Q: The target is a NUDIX hydrolase from Chloroflexota: MNKAVLFWLWKVLPLPKFVRAAMVWIGNPKFLVSVDALIFNAENACLLFNHPYRQDYTWGLPGGYLKRGEHPQSAIQREVFEESGLEIQVIKLLDTTMSEKHRRITLIYLAEIVGEVKFTPSVEVSEFGFFPADHLPDLFPNQKALIQKYSRQP

The starting nanobody is: QVQLQESGGGLVQAGGSLRLSCAASGNIIGNSVNGWYRQAPGKEREFVASIGRYGGEYYADSVKGRFTISRDNAKNTVYLQMNSLKPEDTAVYYCAVGHLYRIGGGPYEYYWGQGTQVTVSS

Here is the predicted structure of the unmutated complex.
């Protein structure tokens, strides 16, 4: 059966909605979606978390993956709170990045800490720090580039 | 060295108003004054209000709707307008600047003023 016949059948067959949804799901690529936060203090230093059990880079941007049904803004607020006890307010979506290697889209949010900065260590995050863009620890190059790109914005 | 100077405290009757001011001086801190805290005798210090880098205003539930925070960046000053004061608002009010970074990680540090007494009589 050639492609022209398949497209015609798709158009004219009265398929149930769940069948059409399944065919769209199967026929399209899947990506992981993650969220990262850029949080700058008043001196434009960027908030980083230390994950001592990571093999590549222990320092990195706060972030994580979406849960099922979760809005990305809620995801980043949840991830930061779970990892550190910090409450944040999302200001805006600054950027998106794509990792073809990992088939991952990352949403980069500008955010700020609500109220007092009270760090509570978690299993995953042992410490945090604010780092100026010219004194960053070893980071994934894409995260370093993001910090350098946005650290100079008002 | 950051220096913080609170003013505007005093004695007021319930239902009254006061306006607190916090002026910051010293190295690099003008837009770093970011909040008000209070401590009643025998209690832990608690958050009252803060104003974010991007203009967001954040309040403790106990003061929301009665207190208003504002900032004058040109004067490096943060204000707390306190309306409809209650006896439970009696406390020493502190302004705070969060210490803004430590290279290599570590605890986030705060600088505190000496505080200004607010007393609300019934």
């Amino acid at each position: 059966m050639n492609k022209a016949v398949l497209f015609w059948l798709w158009k004219v067959l009265p398929l149930p909605k769940f069948v059409r949804a399944a065919m769209v799901w199967i026929g399209n690529p899947k990506f992981l979606v993650s969220v990262d936060a850029l949080i700058f203090n008043a001196e434009n230093a960027c908030l980083l978390f230390n994950h001592p059990y990571r093999q590549d880079y222990t320092w990195g941007l706060p972030g994580g993956y979406l849960k099922r049904g979760e809005h990305p803004q809620s995801a980043i607020q949840r991830e930061v709170f779970e990892e550190s006890g910090l409450e944040i307010q999302v200001i805006k979506l600054l950027d998106t990045t794509m990792s073809e290697k990992h088939r991952r889209i990352t949403l980069i949010y500008l955010a700020e800490i609500v109220g007092e900065v009270k760090f509570t260590p978690s299993v995953e995050v042992s410490e945090f720090g604010f780092f100026p863009a010219d004194h960053l620890p070893d980071l994934f190059p894409n995260q370093k580039a993001l910090i350098q790109k946005y650290s100079r914005q008002p | 060295q950051v220096q913080l100077q609170e003013s505007g405290g005093g004695l007021v009757q319930a239902g009254g108003s006061l306006r607190l001011s916090c002026a910051a001086s010293g190295n690099i801190i003008g837009n770093s004054v970011n909040g008000w805290y209070r401590q009643a005798p025998g209690k832990e210090r608690e958050f009252v209000a803060s104003i974010g880098r991007y203009g967001g205003e954040y309040y403790a539930d106990s003061v929301k709707g009665r207190f208003t925070i504002s900032r004058d960046n040109a004067k490096n000053t943060v204000y707390l307008q306190m309306n409809s004061l209650k006896p439970e608002d009696t406390a020493v009010y502190y302004c705070a600047v969060g210490h803004l970074y430590r290279i290599g990680g570590g605890p986030y540090e705060y600088y505190w003023g000496q505080g200004t007494q607010v007393t609300v009589s019934s």

All structures and binding outcomes here are computed, with no measurements behind them.

What do binder replacements Y58->N in CDR2 and G98->V in CDR3 do? Y58 touches target Q89 and V114 and hydrogen-bonds to E112; G98 has no steady contact.

A: Predicted binding is improved, making this the baseline. The pose shifts: N58 meets target V114 and G115, V98 meets target V117, and binder S50 hydrogen-bonds to target G115's backbone. Valine's nonpolar contact may help, though neither replacement is isolated.

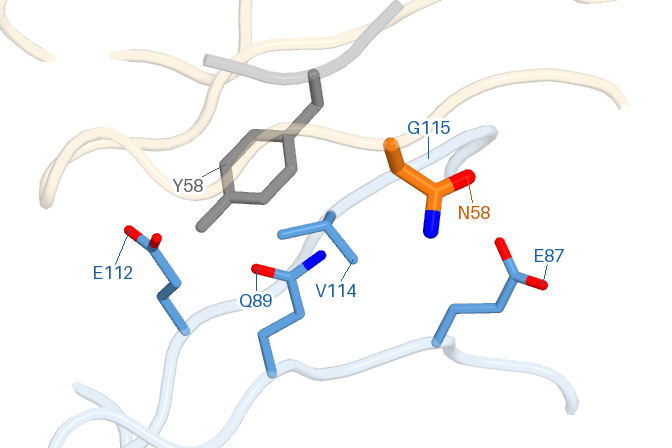
Y58->N near target Q89, E112, V114 and G115, with the old side chain gray, the new orange and the target blue. Only one of the repeated predictions is pictured each time, with dashes for its possible hydrogen bonds; the text follows the consensus of the predictions, so the two can differ.

Q: What about I103->G with Y108->R in CDR3? I103 grazes target G129 and F130; Y108 contacts target V117, K118 and F128 and hydrogen-bonds to F119's backbone.

A: This is a far poorer predicted binder, with no reliable pose. Removing two large hydrophobic side chains may leave the loop unsupported.

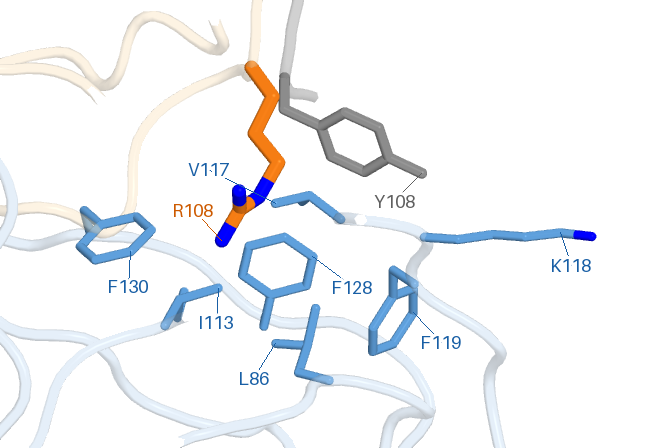
Y108->R overlaid on the baseline pose, near target V117, F119 and F128.

Q: And V98->I, where valine rests against target V117?

A: Predicted binding is greatly reduced, and the model cannot place the binder with confidence. The contacts do not explain why one extra carbon costs so much.

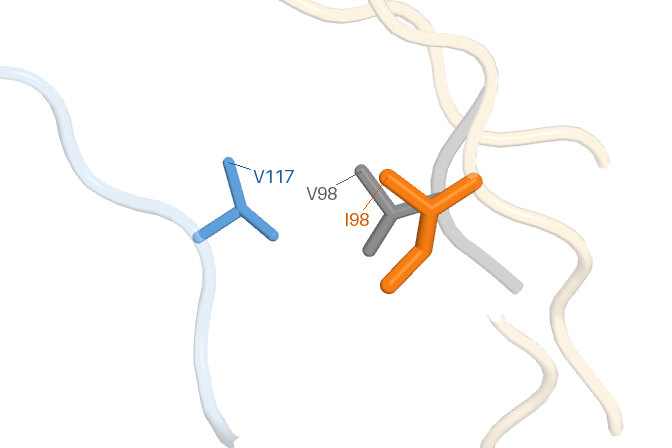
V98->I beside target V117.

Q: How do R53->K in CDR2 and G104->R in CDR3 fare? R53 hydrogen-bonds to target F40, N41, N44 and E112; G104 brushes target F128, G129 and F131.

A: The predicted effect is strongly negative. K53 keeps only the bonds to target N41 and E112, and R104 finds no steady partner. Losing glycine's flexibility might matter, but either replacement could be responsible.

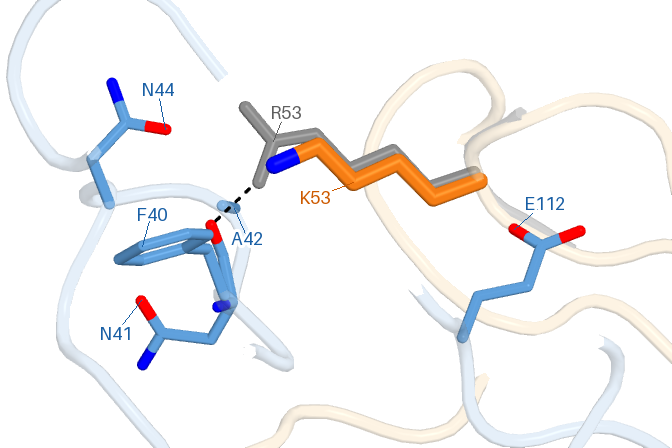
R53->K near target F40, N41, N44 and E112.

Q: In CDR3, Y110 lies against target V117 and hydrogen-bonds to its backbone. What does Y110->D do?

A: It is predicted to bind far worse, without a dependable pose. Aspartate is probably too short to preserve those contacts, and its charge suits valine poorly.

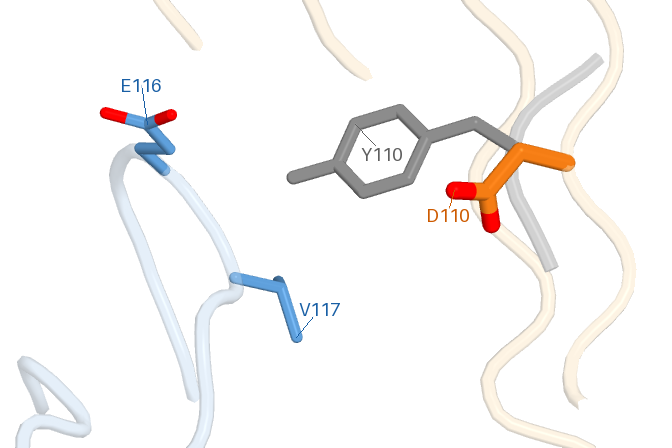
Y110->D overlaid on the baseline pose, near target E116 and V117.

Q: And Y54->R in CDR2 with G105->V in CDR3? Y54 touches target I91 and E112; G105 shares a backbone hydrogen bond with target F128.

A: A much weaker binder is expected, and no clear pose emerges. Charge beside target I91 or a stiffer CDR3 could each contribute.

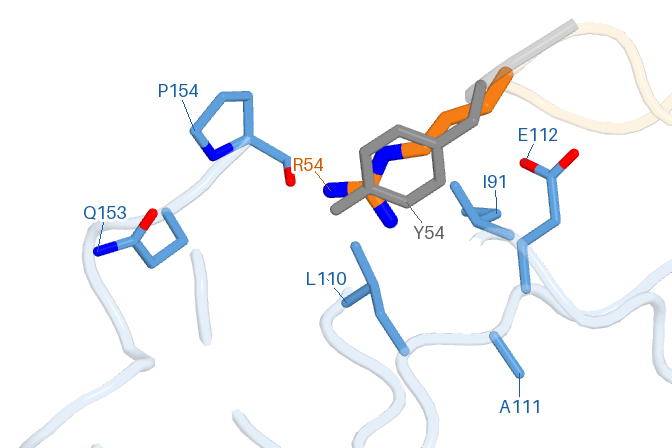
Y54->R near target I91, L110 and E112.

Q: What about Y110->I, again replacing the tyrosine bonded to target V117?

A: Predicted binding is sharply reduced, with the placement uncertain. Hydrophobicity alone seems insufficient, since isoleucine's side chain cannot donate a hydrogen bond.

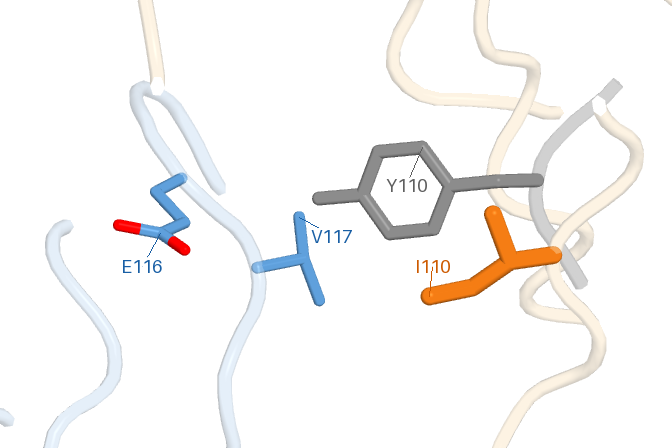
Y110->I near target E116 and V117.

Q: How about N31->R in CDR1 with R53->I? N31 touches target A42, while R53 bonds to target F40, N41, N44 and E112.

A: This is a better predicted binder and becomes the baseline. R31 adds a salt bridge to target E43, I53 rests on target N41 and keeps its backbone bond to E112, and binder V33 reaches target V117. The side-chain bonds of R53 appear dispensable in this pairing.

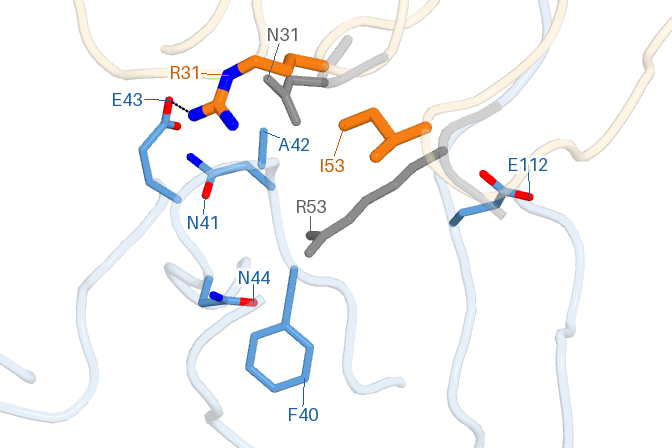
R53->I and N31->R near target N41, A42, E43 and E112.

Q: And G106->S, at a CDR3 position without lasting target contact?

A: The predicted effect is positive, so serine joins the baseline. It has no steady contact either, but binder V33, R102 and I103 now reach target I113, P132 and W59, respectively. Serine may act indirectly by shaping the loop.

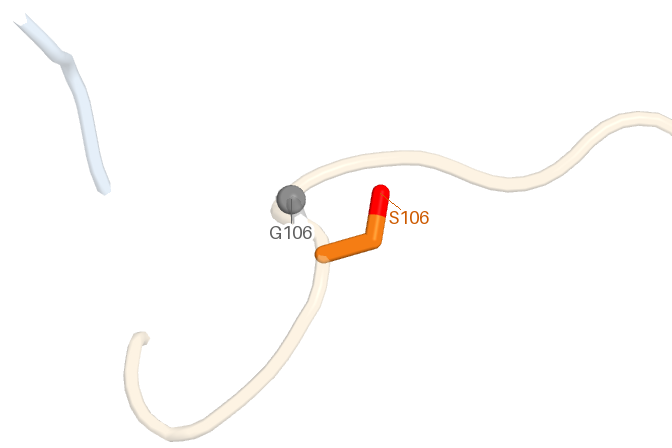
G106->S, with no target residue close enough to draw.

Q: In CDR2, E57 bonds through its backbone to target Q89. What comes of E57->V?

A: Predicted binding is essentially unchanged, and the baseline keeps glutamate. Valine makes the same backbone bond, which probably explains the tolerance.

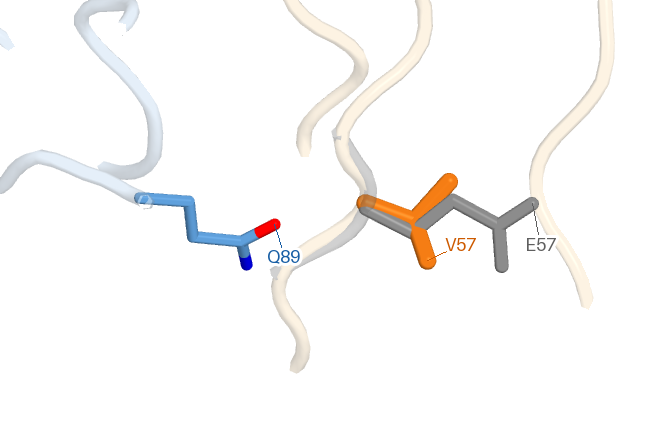
E57->V beside target Q89.

Q: What about R102->T in CDR3, where arginine leans on target P132?

A: It is predicted to bind better and is carried forward. T102 hydrogen-bonds to target N41 and E43 and touches A45 and P132. Binder I103 trades target W59 for P132, and binder R31 loses its salt bridge. A short hydroxyl-bearing side chain seems to fit this partly polar spot.

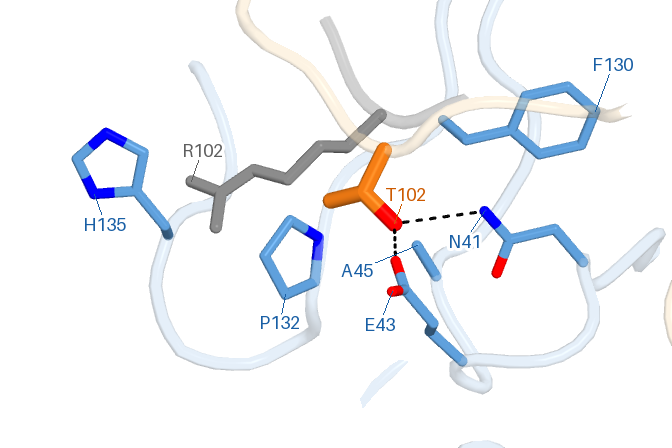
R102->T near target N41, E43, A45 and P132.

Q: And Y54->F with Y108->N? Y54 touches target I91 and E112; Y108 lies against target V117, F119 and F128, bonding to F119's backbone.

A: The pair gives a far poorer predicted binder. F54 exchanges target I91 for F40, while N108 only grazes target V117 and F128. Losing the ring and bond at 108 is a plausible cause, though this trial cannot separate the two replacements.

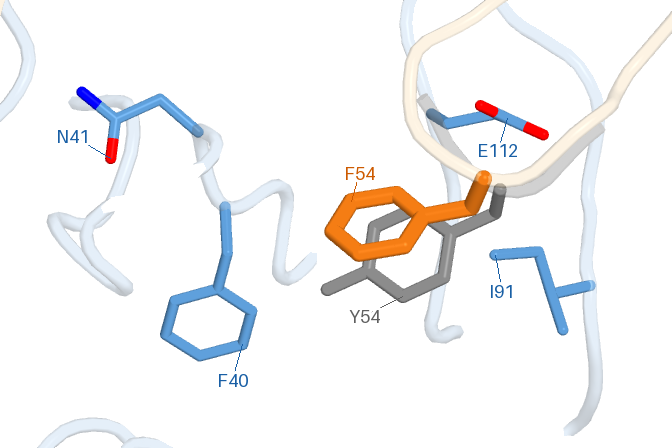
Y54->F near target F40, I91 and E112.

Q: What of Y54->I, beside target I91 and E112, with I103->V? I103 touches target F131, P132 and H135 and pairs backbones with F130.

A: Predicted binding is about the same, so neither is kept. I54 preserves tyrosine's contacts, V103 retains target F130 and F131, and binder G55 gains a backbone bond to target E112. An aliphatic side chain apparently can serve at 54.

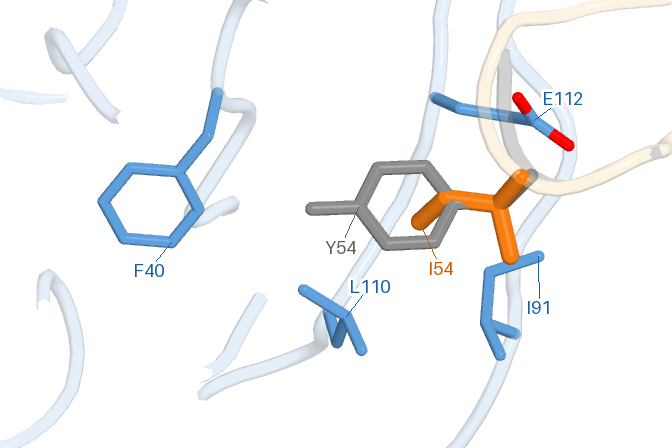
Y54->I near target F40, I91, L110 and E112.

Q: And Y54->N alone, at that same contact with target I91 and E112?

A: It is expected to be a much weaker binder. Asparagine keeps the same partners, so contacts alone do not explain this. A small polar group may cover target I91 less well than tyrosine or isoleucine.

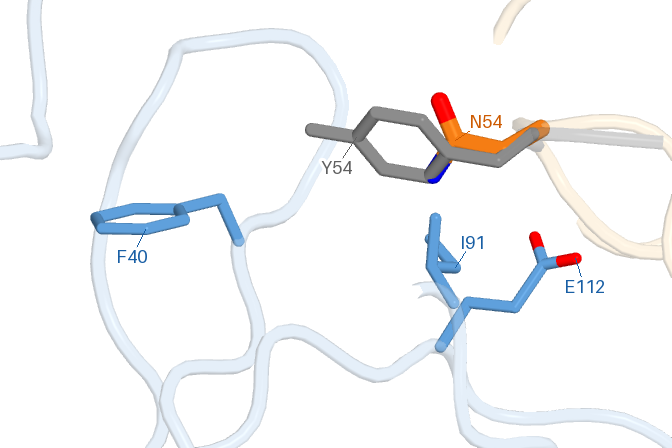
Y54->N near target F40, I91 and E112.

Q: How does Y54->R fare with V98->Y? Y54 meets target I91 and E112, and V98 meets target V117.

A: The predicted effect is negative. R54 keeps its partners and Y98 adds target E116, but binder Y110 loses its bond to target V117, and binder F47 and N58 lose contacts. Tyrosine may displace its neighbors, although size alone cannot explain why isoleucine at 98 fares worse in its trial.

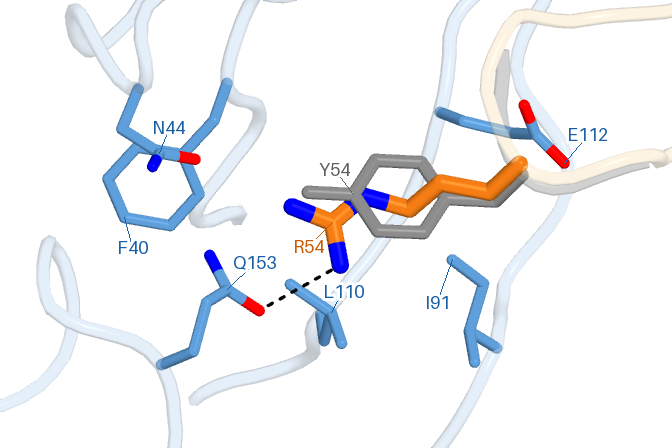
Y54->R near target F40, I91 and E112.

Q: What about restoring tyrosine with N58->Y? N58 now hydrogen-bonds to target E87 and touches V114 and G115.

A: Predicted binding is roughly unchanged, and asparagine stays. Tyrosine touches all three without the hydrogen bond. This hints that the first trial's gain owes more to V98, though the surrounding sequence now differs.

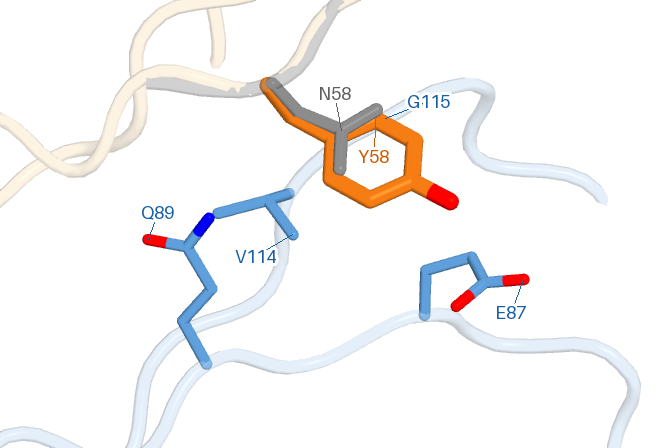
N58->Y near target E87, V114 and G115.

Q: And G56->K in CDR2 with Y110->H? G56's backbone bonds to target E112, and Y110 bonds to target V117.

A: The predicted effect is about neutral, so the baseline stands. K56 keeps its bond and lies along target Q89, I91 and E112. H110 touches target V117 and bonds to the E116 and V117 backbones. A ring that donates hydrogen bonds may substitute for tyrosine, unless lysine masks a loss.

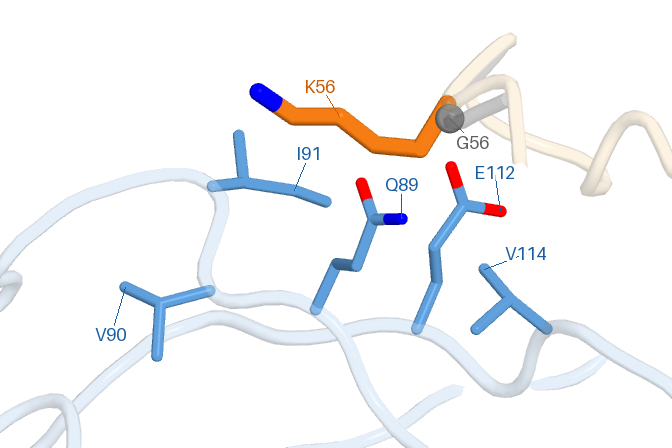
G56->K near target Q89, I91 and E112.

Q: Which design is best overall?

A: The one carrying N31->R, R53->I, Y58->N, G98->V, R102->T and G106->S, which is predicted to bind far better than the start, with a confidently modelled interface: QVQLQESGGGLVQAGGSLRLSCAASGNIIGRSVNGWYRQAPGKEREFVASIGIYGGENYADSVKGRFTISRDNAKNTVYLQMNSLKPEDTAVYYCAVVHLYTIGGSPYEYYWGQGTQVTVSS

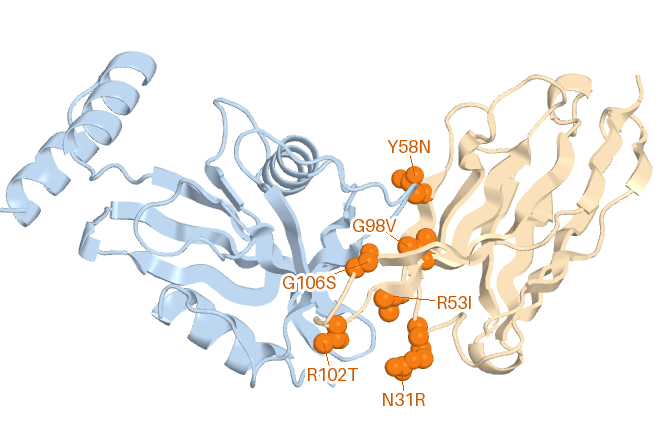
The final complex, with the target pale blue, the binder pale orange and side chains differing from the start as orange spheres.

Q: What does this target want from a binder?

A: The predictions favor nonpolar contact combined with backbone hydrogen bonds. Around target V117 and F119, that means valine at binder position 98, tyrosine at 108 and a hydrogen-bonding ring at 110. Beside target I91 and E112, they favor a sizable hydrophobic side chain at binder position 54. Near target N41 to A45, they favor binder T102 and the R31 and I53 pair. Serine at 106 seems to help indirectly, while 57 and 58 tolerate the alternatives tried.

The predictions argue against asparagine at 54, isoleucine at 98, and aspartate or isoleucine at 110. Arginine at 54, replacing Y108 and enlarging G104 or G105 also look unfavorable, though that evidence comes only from paired replacements.